# Interface edits in a minibinder designed against phosphoglycerate mutase

The target was phosphoglycerate mutase from Actinomycetaceae: MPTLVLMRHGEAGFAARDRARPLTPRGREEAASQARAIARVVGGIDVAIVSEATRTRQTLVALRSAGLAVARVWEEASLYARGGEGLLETLRGLDRCGIEGAVRESADAEGGVKAEAVLVVGHEPTMSTLAGLLATREKDLPESRGRAPFRALRGSGAARADSFRYGFSTAMAVVGHVESWSSLAPGRMRIVDVLRP

The starting design was a 91-residue minibinder: MLTRENLLRIREEILTFIDRRRSGRYGREYDKRARQYRELLENVPDENLAQRYDDLMDYIQFLKDFFERHGDPEAAERLERIQEKLQRLEQ

Predicted complex (target, then binder):
């Protein structure tokens, strides 16, 4: 089942230009600690998508150095300060069977490979906004469905369970399942975990 | 100097800026986004100064780019001045 991991970069330090701010040592440690948590849920990442900012790239480096397997890395320019406006179309193109993204990727490659697990490392407010937009609302969930992984995180009620909508801390990740990449749309991602470093 | 008080002042400048531009003056899309960003900024935790700095920098950069793309360079310049105040706190 396609799985989307939305993650904010680790704590960043100072630089003359915001785009160039590097991770702090603590930011690298935060990101590294998330590698095992992410790997437990998805095993490995088929495609990691970062912004053009140094801190998202270094977050991915810290994750990989800590053992998270990542097969391919893409840049999505709109993740830096532009709300990730191109991201949904990119994600919808990941299905191998006739989807536009997979077709573009596969036209120049042998056989094509389905992306089962995708990691996006981005910024606020984009990560919390996307997670909130995509997440299946509680009113739209079957009440008797047994496993409700987000509810299983044991917050103090519904407001706690939806706290990712109000901001990610650095290196925080939200994990969701989608039925297929081509069907990804508002309300069509089922939150299965919220990972805090 | 990076202190809680200085970071709260910067957050208040951003929130005041958003409030002055929420009025429908810039269209329905802007008003929806302004409401969204005000809520996000109000929920920024106070617990870690470096975390708070990251929050404010990410939000300012996003708003600057939004106003540049939507034809309000004066708003983007005001946000640039707030961003410069925040950067000076690193000294």
């Amino acid at each position: 089942m396609p799985t989307l991991v939305l993650m904010r970069h680790g704590e960043a330090g100072f630089a003359a230009r915001d785009r160039a701010r590097p991770l702090t040592p603590r930011g690298r440690e935060e990101a590294a600690s998330q590698a095992r948590a992410i790997a437990r849920v998805v095993g490995g990442i088929d495609v990691a998508i970062v912004s053009e900012a140094t801190r998202t790239r270094q977050t991915l480096v810290a994750l990989r150095s800590a053992g998270l397997a990542v097969a391919r890395v893409w840049e999505e320019a709109s993740l830096y300060a532009r709300g990730g406006e191109g991201l949904l179309e990119t994600l919808r193109g990941l299905d191998r069977c006739g989807i536009e993204g997979a077709v573009r990727e596969s036209a120049d490659a042998e056989g094509g490979v389905k992306a089962e697990a995708v990691l996006v490392v981005g910024h606020e407010p984009t990560m919390s906004t996307l997670a909130g937009l995509l997440a299946t609302r509680e009113k739209d969930l079957p009440e008797s469905r047994g496993r409700a992984p987000f509810r299983a995180l044991r917050g103090s009620g519904a407001a706690r369970a939806d706290s990712f909508r109000y901001g990610f801390s650095t290196a925080m990740a939200v994990v969701g399942h989608v039925e297929s990449w081509s069907s990804l749309a508002p309300g069509r991602m089922r939150i299965v975990d919220v990972l805090r470093p | 100097m990076l202190t809680r008080e200085n970071l709260l002042r910067i957050r208040e400048e951003i929130l005041t800026f958003i409030d002055r531009r929420r009025s429908g003056r810039y269209g329905r899309e802007y008003d929806k986004r302004a409401r969204q960003y005000r809520e996000l900024l109000e929920n920024v935790p106070d617990e870690n100064l470096a975390q708070r700095y990251d929050d404010l920098m990410d939000y300012i950069q996003f708003l600057k780019d939004f106003f540049e793309r939507h034809g309000d360079p004066e708003a983007a310049e005001r946000l640039e001045r707030i961003q410069e105040k925040l950067q000076r706190l690193e000294q």

The target site centred on a basic pocket formed by Arg8, His9, Arg21 and Arg55, with Phe14, Pro125 and Tyr166 offering nonpolar surface around it. The binder's third helix presented Asp54, Asp55 and Asp58 to the pocket, while its second and fourth helices met the flanks.

Every structure and binding verdict came from computation, not measurement. Each candidate was made from, and compared with, the incumbent, meaning the best design up to that point.

## 1. Y53W, D65N and Q87F

Given Y53W, D65N and Q87F, the model expected improved binding. On helix 3, Tyr53 had lain against target Phe14, whereas Trp53 met target Arg21. Asn65 kept the aspartate's contact with target Ala81 and added a hydrogen bond to the neighbouring Tyr80 backbone. On helix 4, Gln87 had only grazed target Ala16, but Phe87 reached Phe14, pairing aromatic rings. Any of these changes could have helped, and all were carried forward.

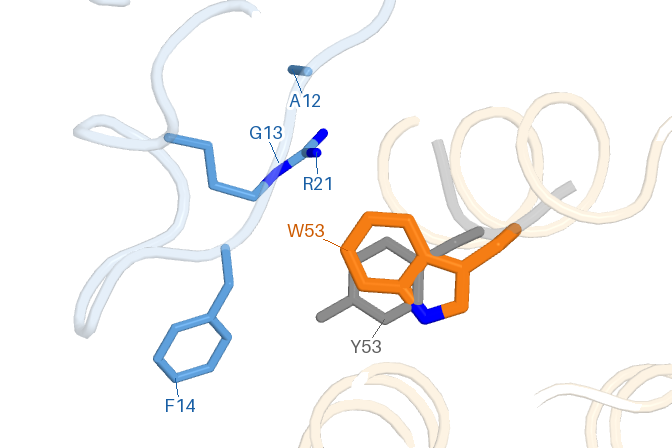
Y53W beside target Ala12, Gly13, Phe14 and Arg21, with the old side chain gray, the new one orange and target residues blue. The close-ups each come from a single predicted structure, whose polar contacts are dashed; some don't hold up in repeat predictions, and the text doesn't count them.

## 2. A50Q and D54S

The binder with A50Q and D54S was predicted to roughly match the incumbent. Gln50, on helix 3, rested against target Glu11, which alanine had scarcely reached. Ser54 retained a backbone hydrogen bond to target Arg8 but lost the aspartate's salt bridge to Arg21 and its contacts with Ala12 and Thr170. The new packing may have offset these losses. Neither edit was kept.

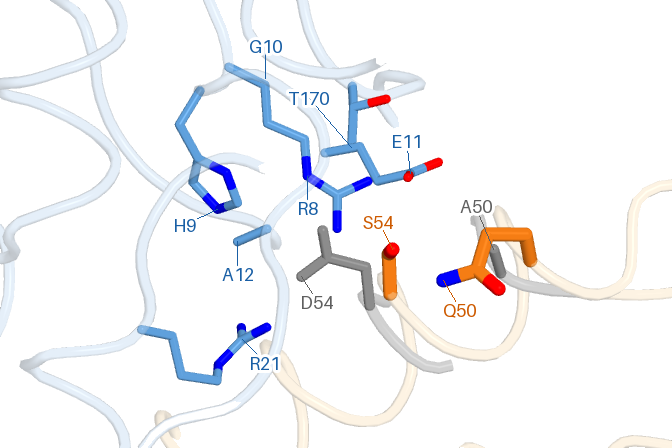
D54S and A50Q with target Arg8, Glu11, Ala12, Arg21 and Thr170.

## 3. D58F and F87M

Where D58F and F87M were made, predicted affinity fell sharply. Binder Asp58 had formed salt bridges with target Arg8, Arg21 and Arg55 and a hydrogen bond with His9. The candidate could not be placed reliably, plausibly because phenylalanine left that positive charge unanswered, although removing the binder's Phe87 ring from target Phe14 may also have mattered.

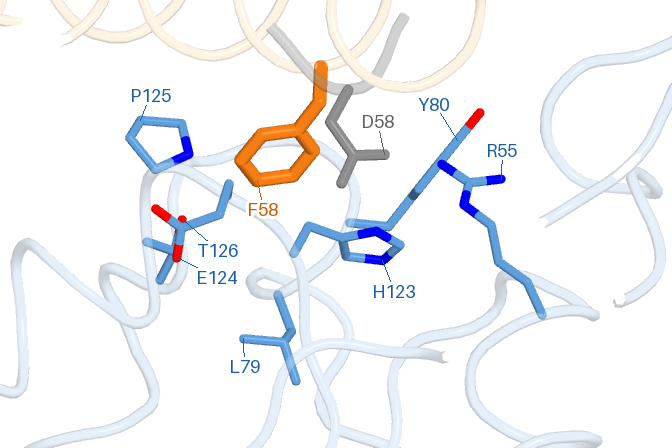
D58F among target Arg55, Tyr80, His123 and Glu124.

## 4. N48L, Q51R and Y59F

The computed verdict on N48L, Q51R and Y59F was greatly worsened binding. In the incumbent, loop residue Asn48 had brushed target Arg26, Gln51 had hydrogen-bonded to target Glu30 and Thr170, and Tyr59 had leaned on target Pro125. No dependable pose emerged. A long cation at position 51 may have been a poor substitute for an amide so near the basic pocket.

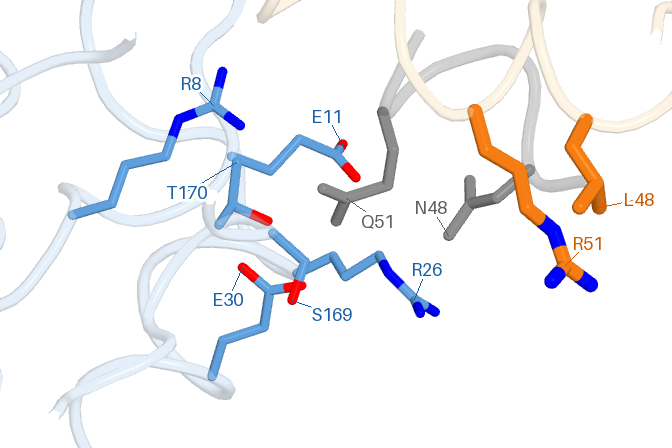
Q51R and N48L with target Arg8, Arg26, Glu30 and Thr170.

## 5. D54Y and D58S

The candidate carrying D54Y and D58S behaved in the model as a severely compromised binder. Both aspartates had paired with target Arg21, and Asp58 with the other pocket arginines too. Neither bulky tyrosine nor short serine supplies a negative charge, which probably explains why no convincing complex was found.

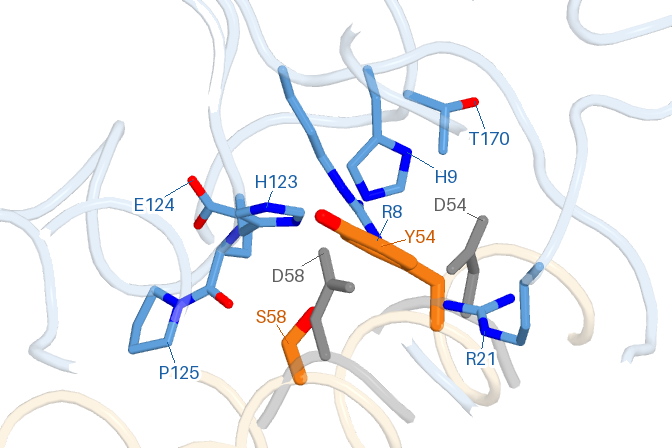
D54Y and D58S laid onto the earlier design's pose, near target Arg8, His9 and Arg21.

## 6. M57I and N65L

Given M57I and N65L, the model expected much diminished binding. Binder Met57 had lain against target Arg21, and binder Asn65 had bonded to the target's Tyr80 backbone. A leucine side chain cannot make that bond, and isoleucine is less pliable than methionine. With the new pose uncertain, either edit could have been responsible.

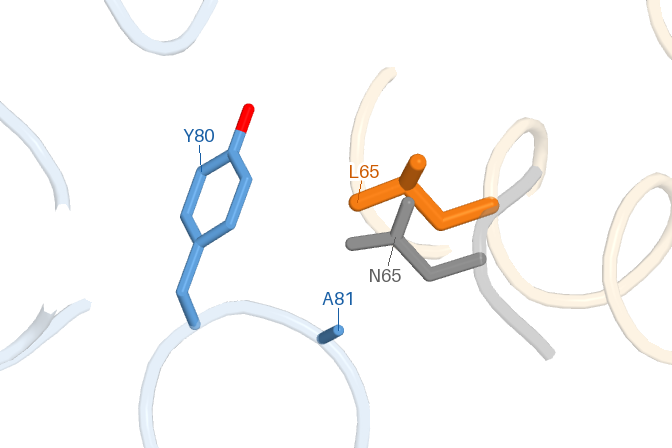
N65L beside target Tyr80 and Ala81.

## 7. Y37N and M57Y

The binder with Y37N and M57Y was predicted to underperform the incumbent by a wide margin. Its placement was unresolved, leaving only the old contacts as a guide. Asparagine removed the helix 2 ring that had covered target Pro125, while tyrosine at position 57 may have crowded target Arg21, where flexible methionine had fitted.

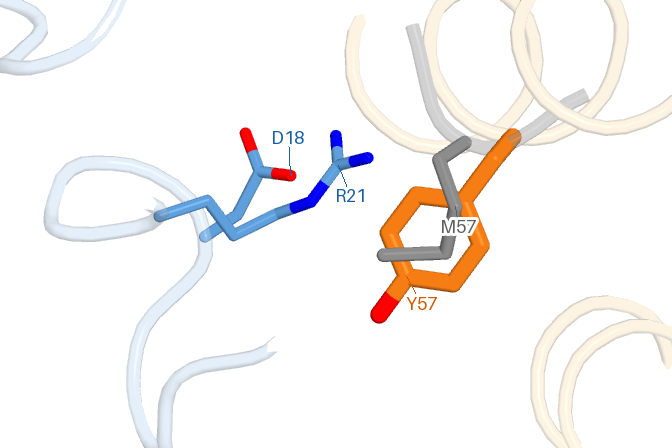
M57Y beside target Asp18 and Arg21.

## 8. Q36N, M57K and D58L

Where Q36N, M57K and D58L were made, modelled affinity dropped steeply. Binder Gln36 had hardly engaged target Thr129, so the helix 3 edits seemed likelier causes. Together they removed the central carboxylate and introduced a positive charge where methionine had met target Arg21. The candidate had no trustworthy pose in which to check this.

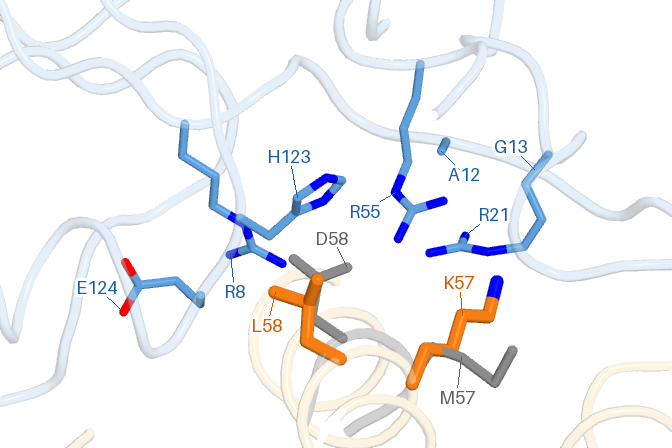
D58L and M57K laid onto the earlier design's pose, near target Arg8, Arg21 and Arg55.

## 9. Q36L and M57A

For Q36L and M57A, the computed verdict was improved binding. Leu36 made no consistent contact in this model, where glutamine had skimmed target Thr129. Ala57 gave up methionine's packing and only grazed target Asp18 and Arg21, while binder Phe87 gained contact with Asp18. A small, helix-favouring residue at 57 may have let its neighbours settle, though the edits were not separated. Both entered the incumbent.

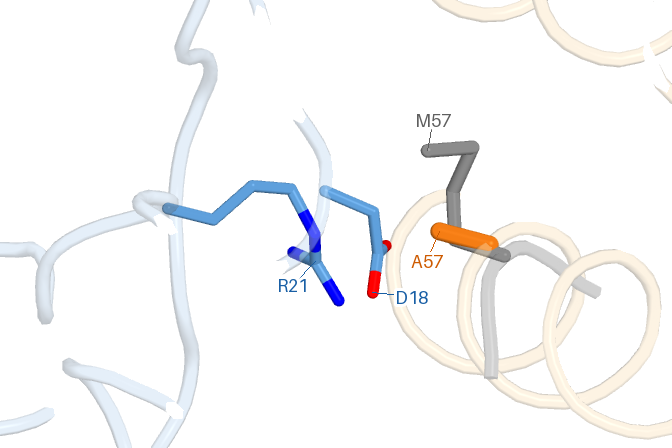
M57A beside target Asp18 and Arg21.

## 10. L40F, A50R and Q61M

The candidate with L40F, A50R and Q61M was modelled as a badly compromised binder. Phe40 extended leucine's contact with target Tyr166 to Gly167. Arg50 reached past alanine's range to pack against target Glu11 and bond to the Ala12 backbone, and Met61 met target Asp18 and Tyr80 as glutamine had. However, binder Asp54 lost a salt bridge to target Arg8, and binder Trp53 and Phe87 lost some packing. Added bulk at the rim may have unseated the centre.

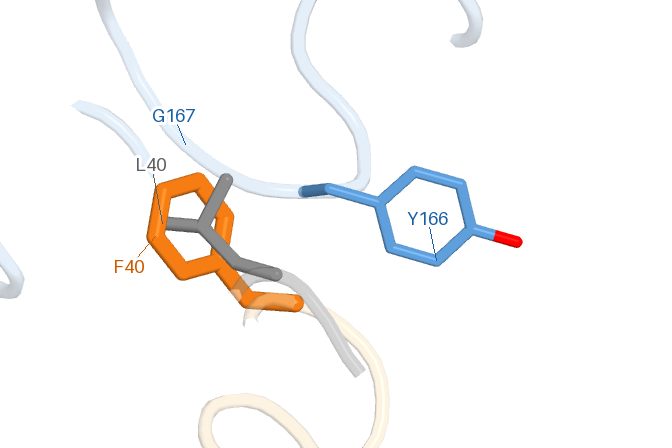
L40F beside target Tyr166 and Gly167.

## 11. L40A and Q61M

Given L40A and Q61M, the model expected diminished binding. Ala40 no longer reached target Tyr166, while Met61 kept glutamine's partners. As in the previous candidate, binder Trp53 parted from target Gly13 and binder Phe87 from target Arg21. The shared Q61M edit was therefore suspect, alongside the loss of leucine's packing.

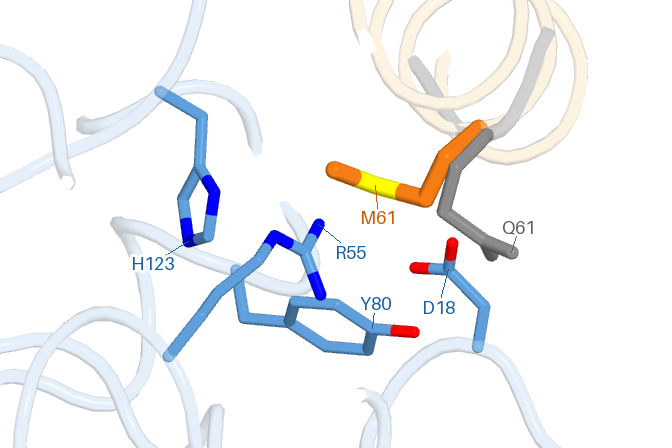
Q61M among target Asp18, Arg55, Tyr80 and His123.

## 12. D54P and R69F

The binder with D54P and R69F fell far short of the incumbent in predicted binding. Pro54 lost the aspartate's salt bridges to target Arg8 and Arg21, and nearby binder Gln51 detached from target Thr170, consistent with proline distorting helix 3. Further along, Phe69 still touched target Arg82 but lacked arginine's hydrogen bond to the Ala81 backbone.

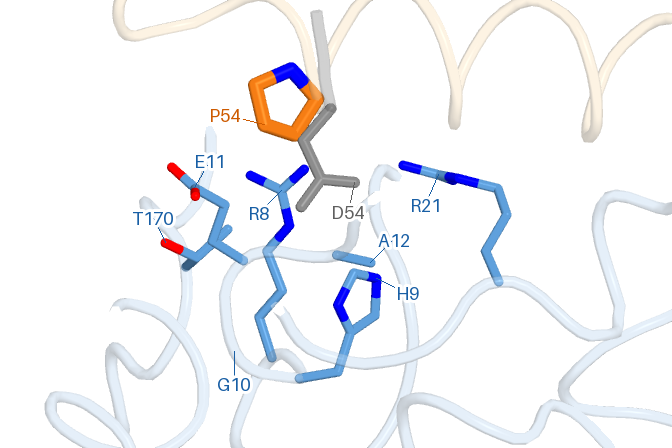
D54P with target Arg8, Ala12, Arg21 and Thr170.

## 13. Y37H and E39V

Where Y37H and E39V were made, predicted affinity was essentially preserved. His37 took over tyrosine's contact with target Pro125, and Val39 took over glutamate's with target Tyr166, although binder Tyr59 slipped off Pro125. These helix 2 positions appeared to tolerate different chemistry when their packing survived. The incumbent stayed.

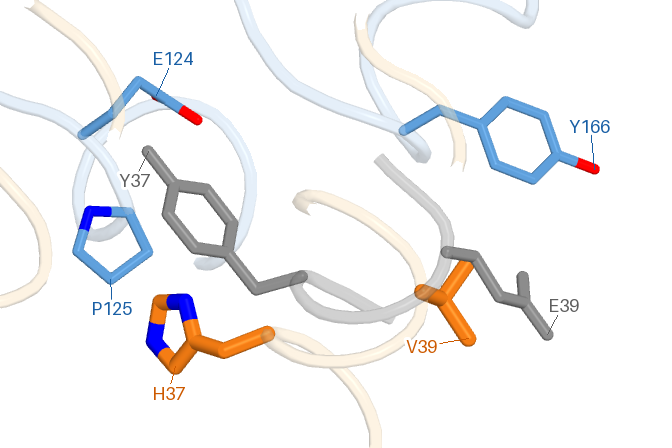
Y37H and E39V with target Glu124, Pro125 and Tyr166.

## 14. R52L and E90A

With R52L and E90A in the binder, the computed verdict was improved binding. Neither arginine nor leucine at position 52 of helix 3 engaged the target steadily. On helix 4, Ala90 settled against target Phe14, which glutamate had only brushed, and a methyl group plausibly suited that ring better than a charge. Binder Trp53 also gained target Phe14 and binder Leu40 gained target Ser128, despite some losses at binder Gln51 and Phe87. Both edits were carried forward, their separate shares unknown.

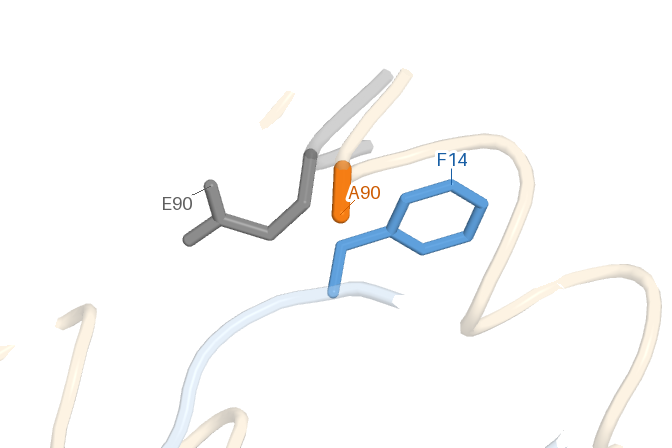
E90A beside target Phe14.

## 15. W53Y and A57K

The candidate with W53Y and A57K behaved in the model as a much poorer binder, with no reliable placement. Binder Trp53 had spanned target Gly13, Phe14 and Arg21, while binder Ala57 had sat lightly by target Asp18 and Arg21. Tyrosine offered less surface, and lysine may have brought unwelcome length and positive charge to the pocket's edge.

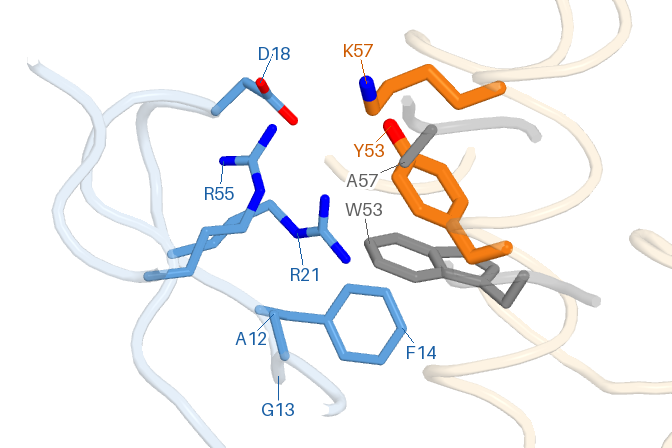
W53Y and A57K with target Phe14, Asp18, Arg21 and Arg55.

## 16. N43Y, D58T and N65V

Given N43Y, D58T and N65V, the model expected greatly diminished binding and left the complex ill defined. Binder Asn43 had rested on target Tyr166, where tyrosine would need more room. Threonine could not replace the salt bridges of binder Asp58, nor valine the bond from binder Asn65 to the target's Tyr80 backbone. Charge loss was again a likely contributor.

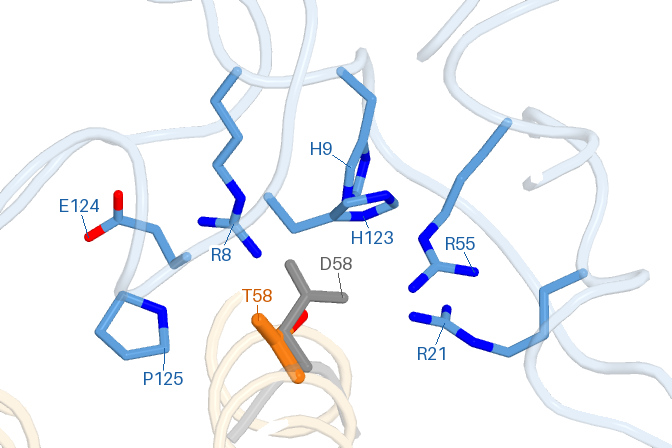
D58T laid onto the earlier design's pose, near target Arg8, His9, Arg21 and Arg55.

## 17. W53Y and D55S

The binder with W53Y and D55S was predicted to bind about as well as the incumbent, which was retained. Of tryptophan's target partners, Tyr53 kept only Phe14, from which binder Phe87 and Gln91 withdrew. Ser55 replaced a salt bridge to target Arg8 with a hydrogen bond. The tolerance of Tyr53 here suggested that Lys57 had been the main liability in candidate 15.

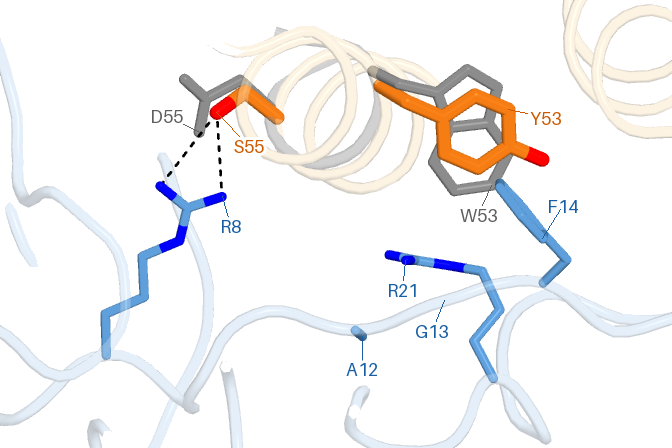
W53Y and D55S with target Arg8, Gly13, Phe14 and Arg21.

## 18. D58W and R69K

Where D58W and R69K were made, computed affinity fell heavily, and no credible pose remained. Tryptophan substituted a large neutral ring for the carboxylate that had served the basic pocket. Lysine kept the charge of binder Arg69, which had contacted target Ala81 and Arg82 and paired with Glu85, so D58W seemed the more damaging edit.

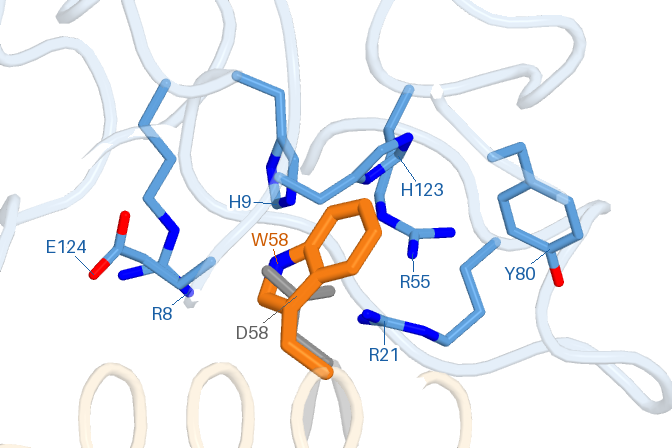
D58W laid onto the earlier design's pose, near target Arg8, His9, Arg21 and Arg55.

## The resulting design and the target's preferences

The best design overall was candidate 14: MLTRENLLRIREEILTFIDRRRSGRYGREYDKRARLYRELLENVPDENLAQLWDDLADYIQFLKNFFERHGDPEAAERLERIQEKLFRLAQ

It combined Q36L, R52L, Y53W, M57A, D65N, Q87F and E90A. Its interface was modelled with confidence, and its predicted binding was far better than that of the starting design.

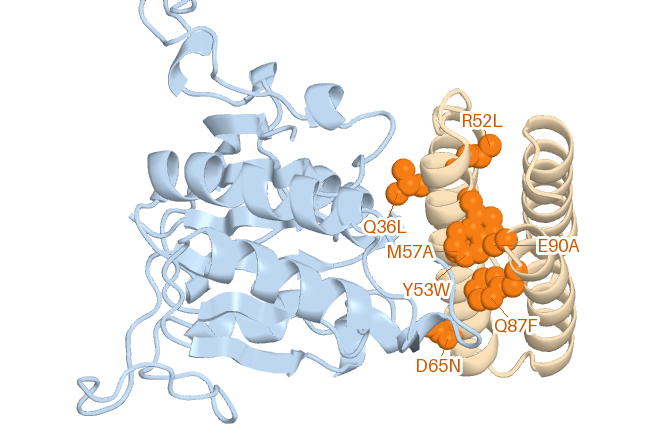
The whole final complex, with the target pale blue, the binder pale orange and side chains that differ from the start as orange spheres.

Above all, the predictions favoured a compact acid at binder position 58, facing target Arg8, His9, Arg21 and Arg55. Every candidate lacking Asp58 fared far worse, although each carried other edits. Binder Asp54 and Asp55 supported it, but each could become serine in one combination without evident cost. Along the same helix, the favoured pattern was small Ala57, polar Gln61, and hydrogen bonds from Gln51, Asn65 and Arg69 to target Thr170, Tyr80 and Ala81, respectively.

On the flanks, the predictions favoured largely nonpolar cover: binder Trp53, Phe87 and Ala90 around target Phe14, binder rings at 37, 59 and 62 on target Pro125, and binder Leu40 on target Tyr166. They disfavoured designs with a neutral residue at 58, a bulky or cationic one at 57, or proline at 54, and did not reward extra rim contacts when contacts at the pocket were lost.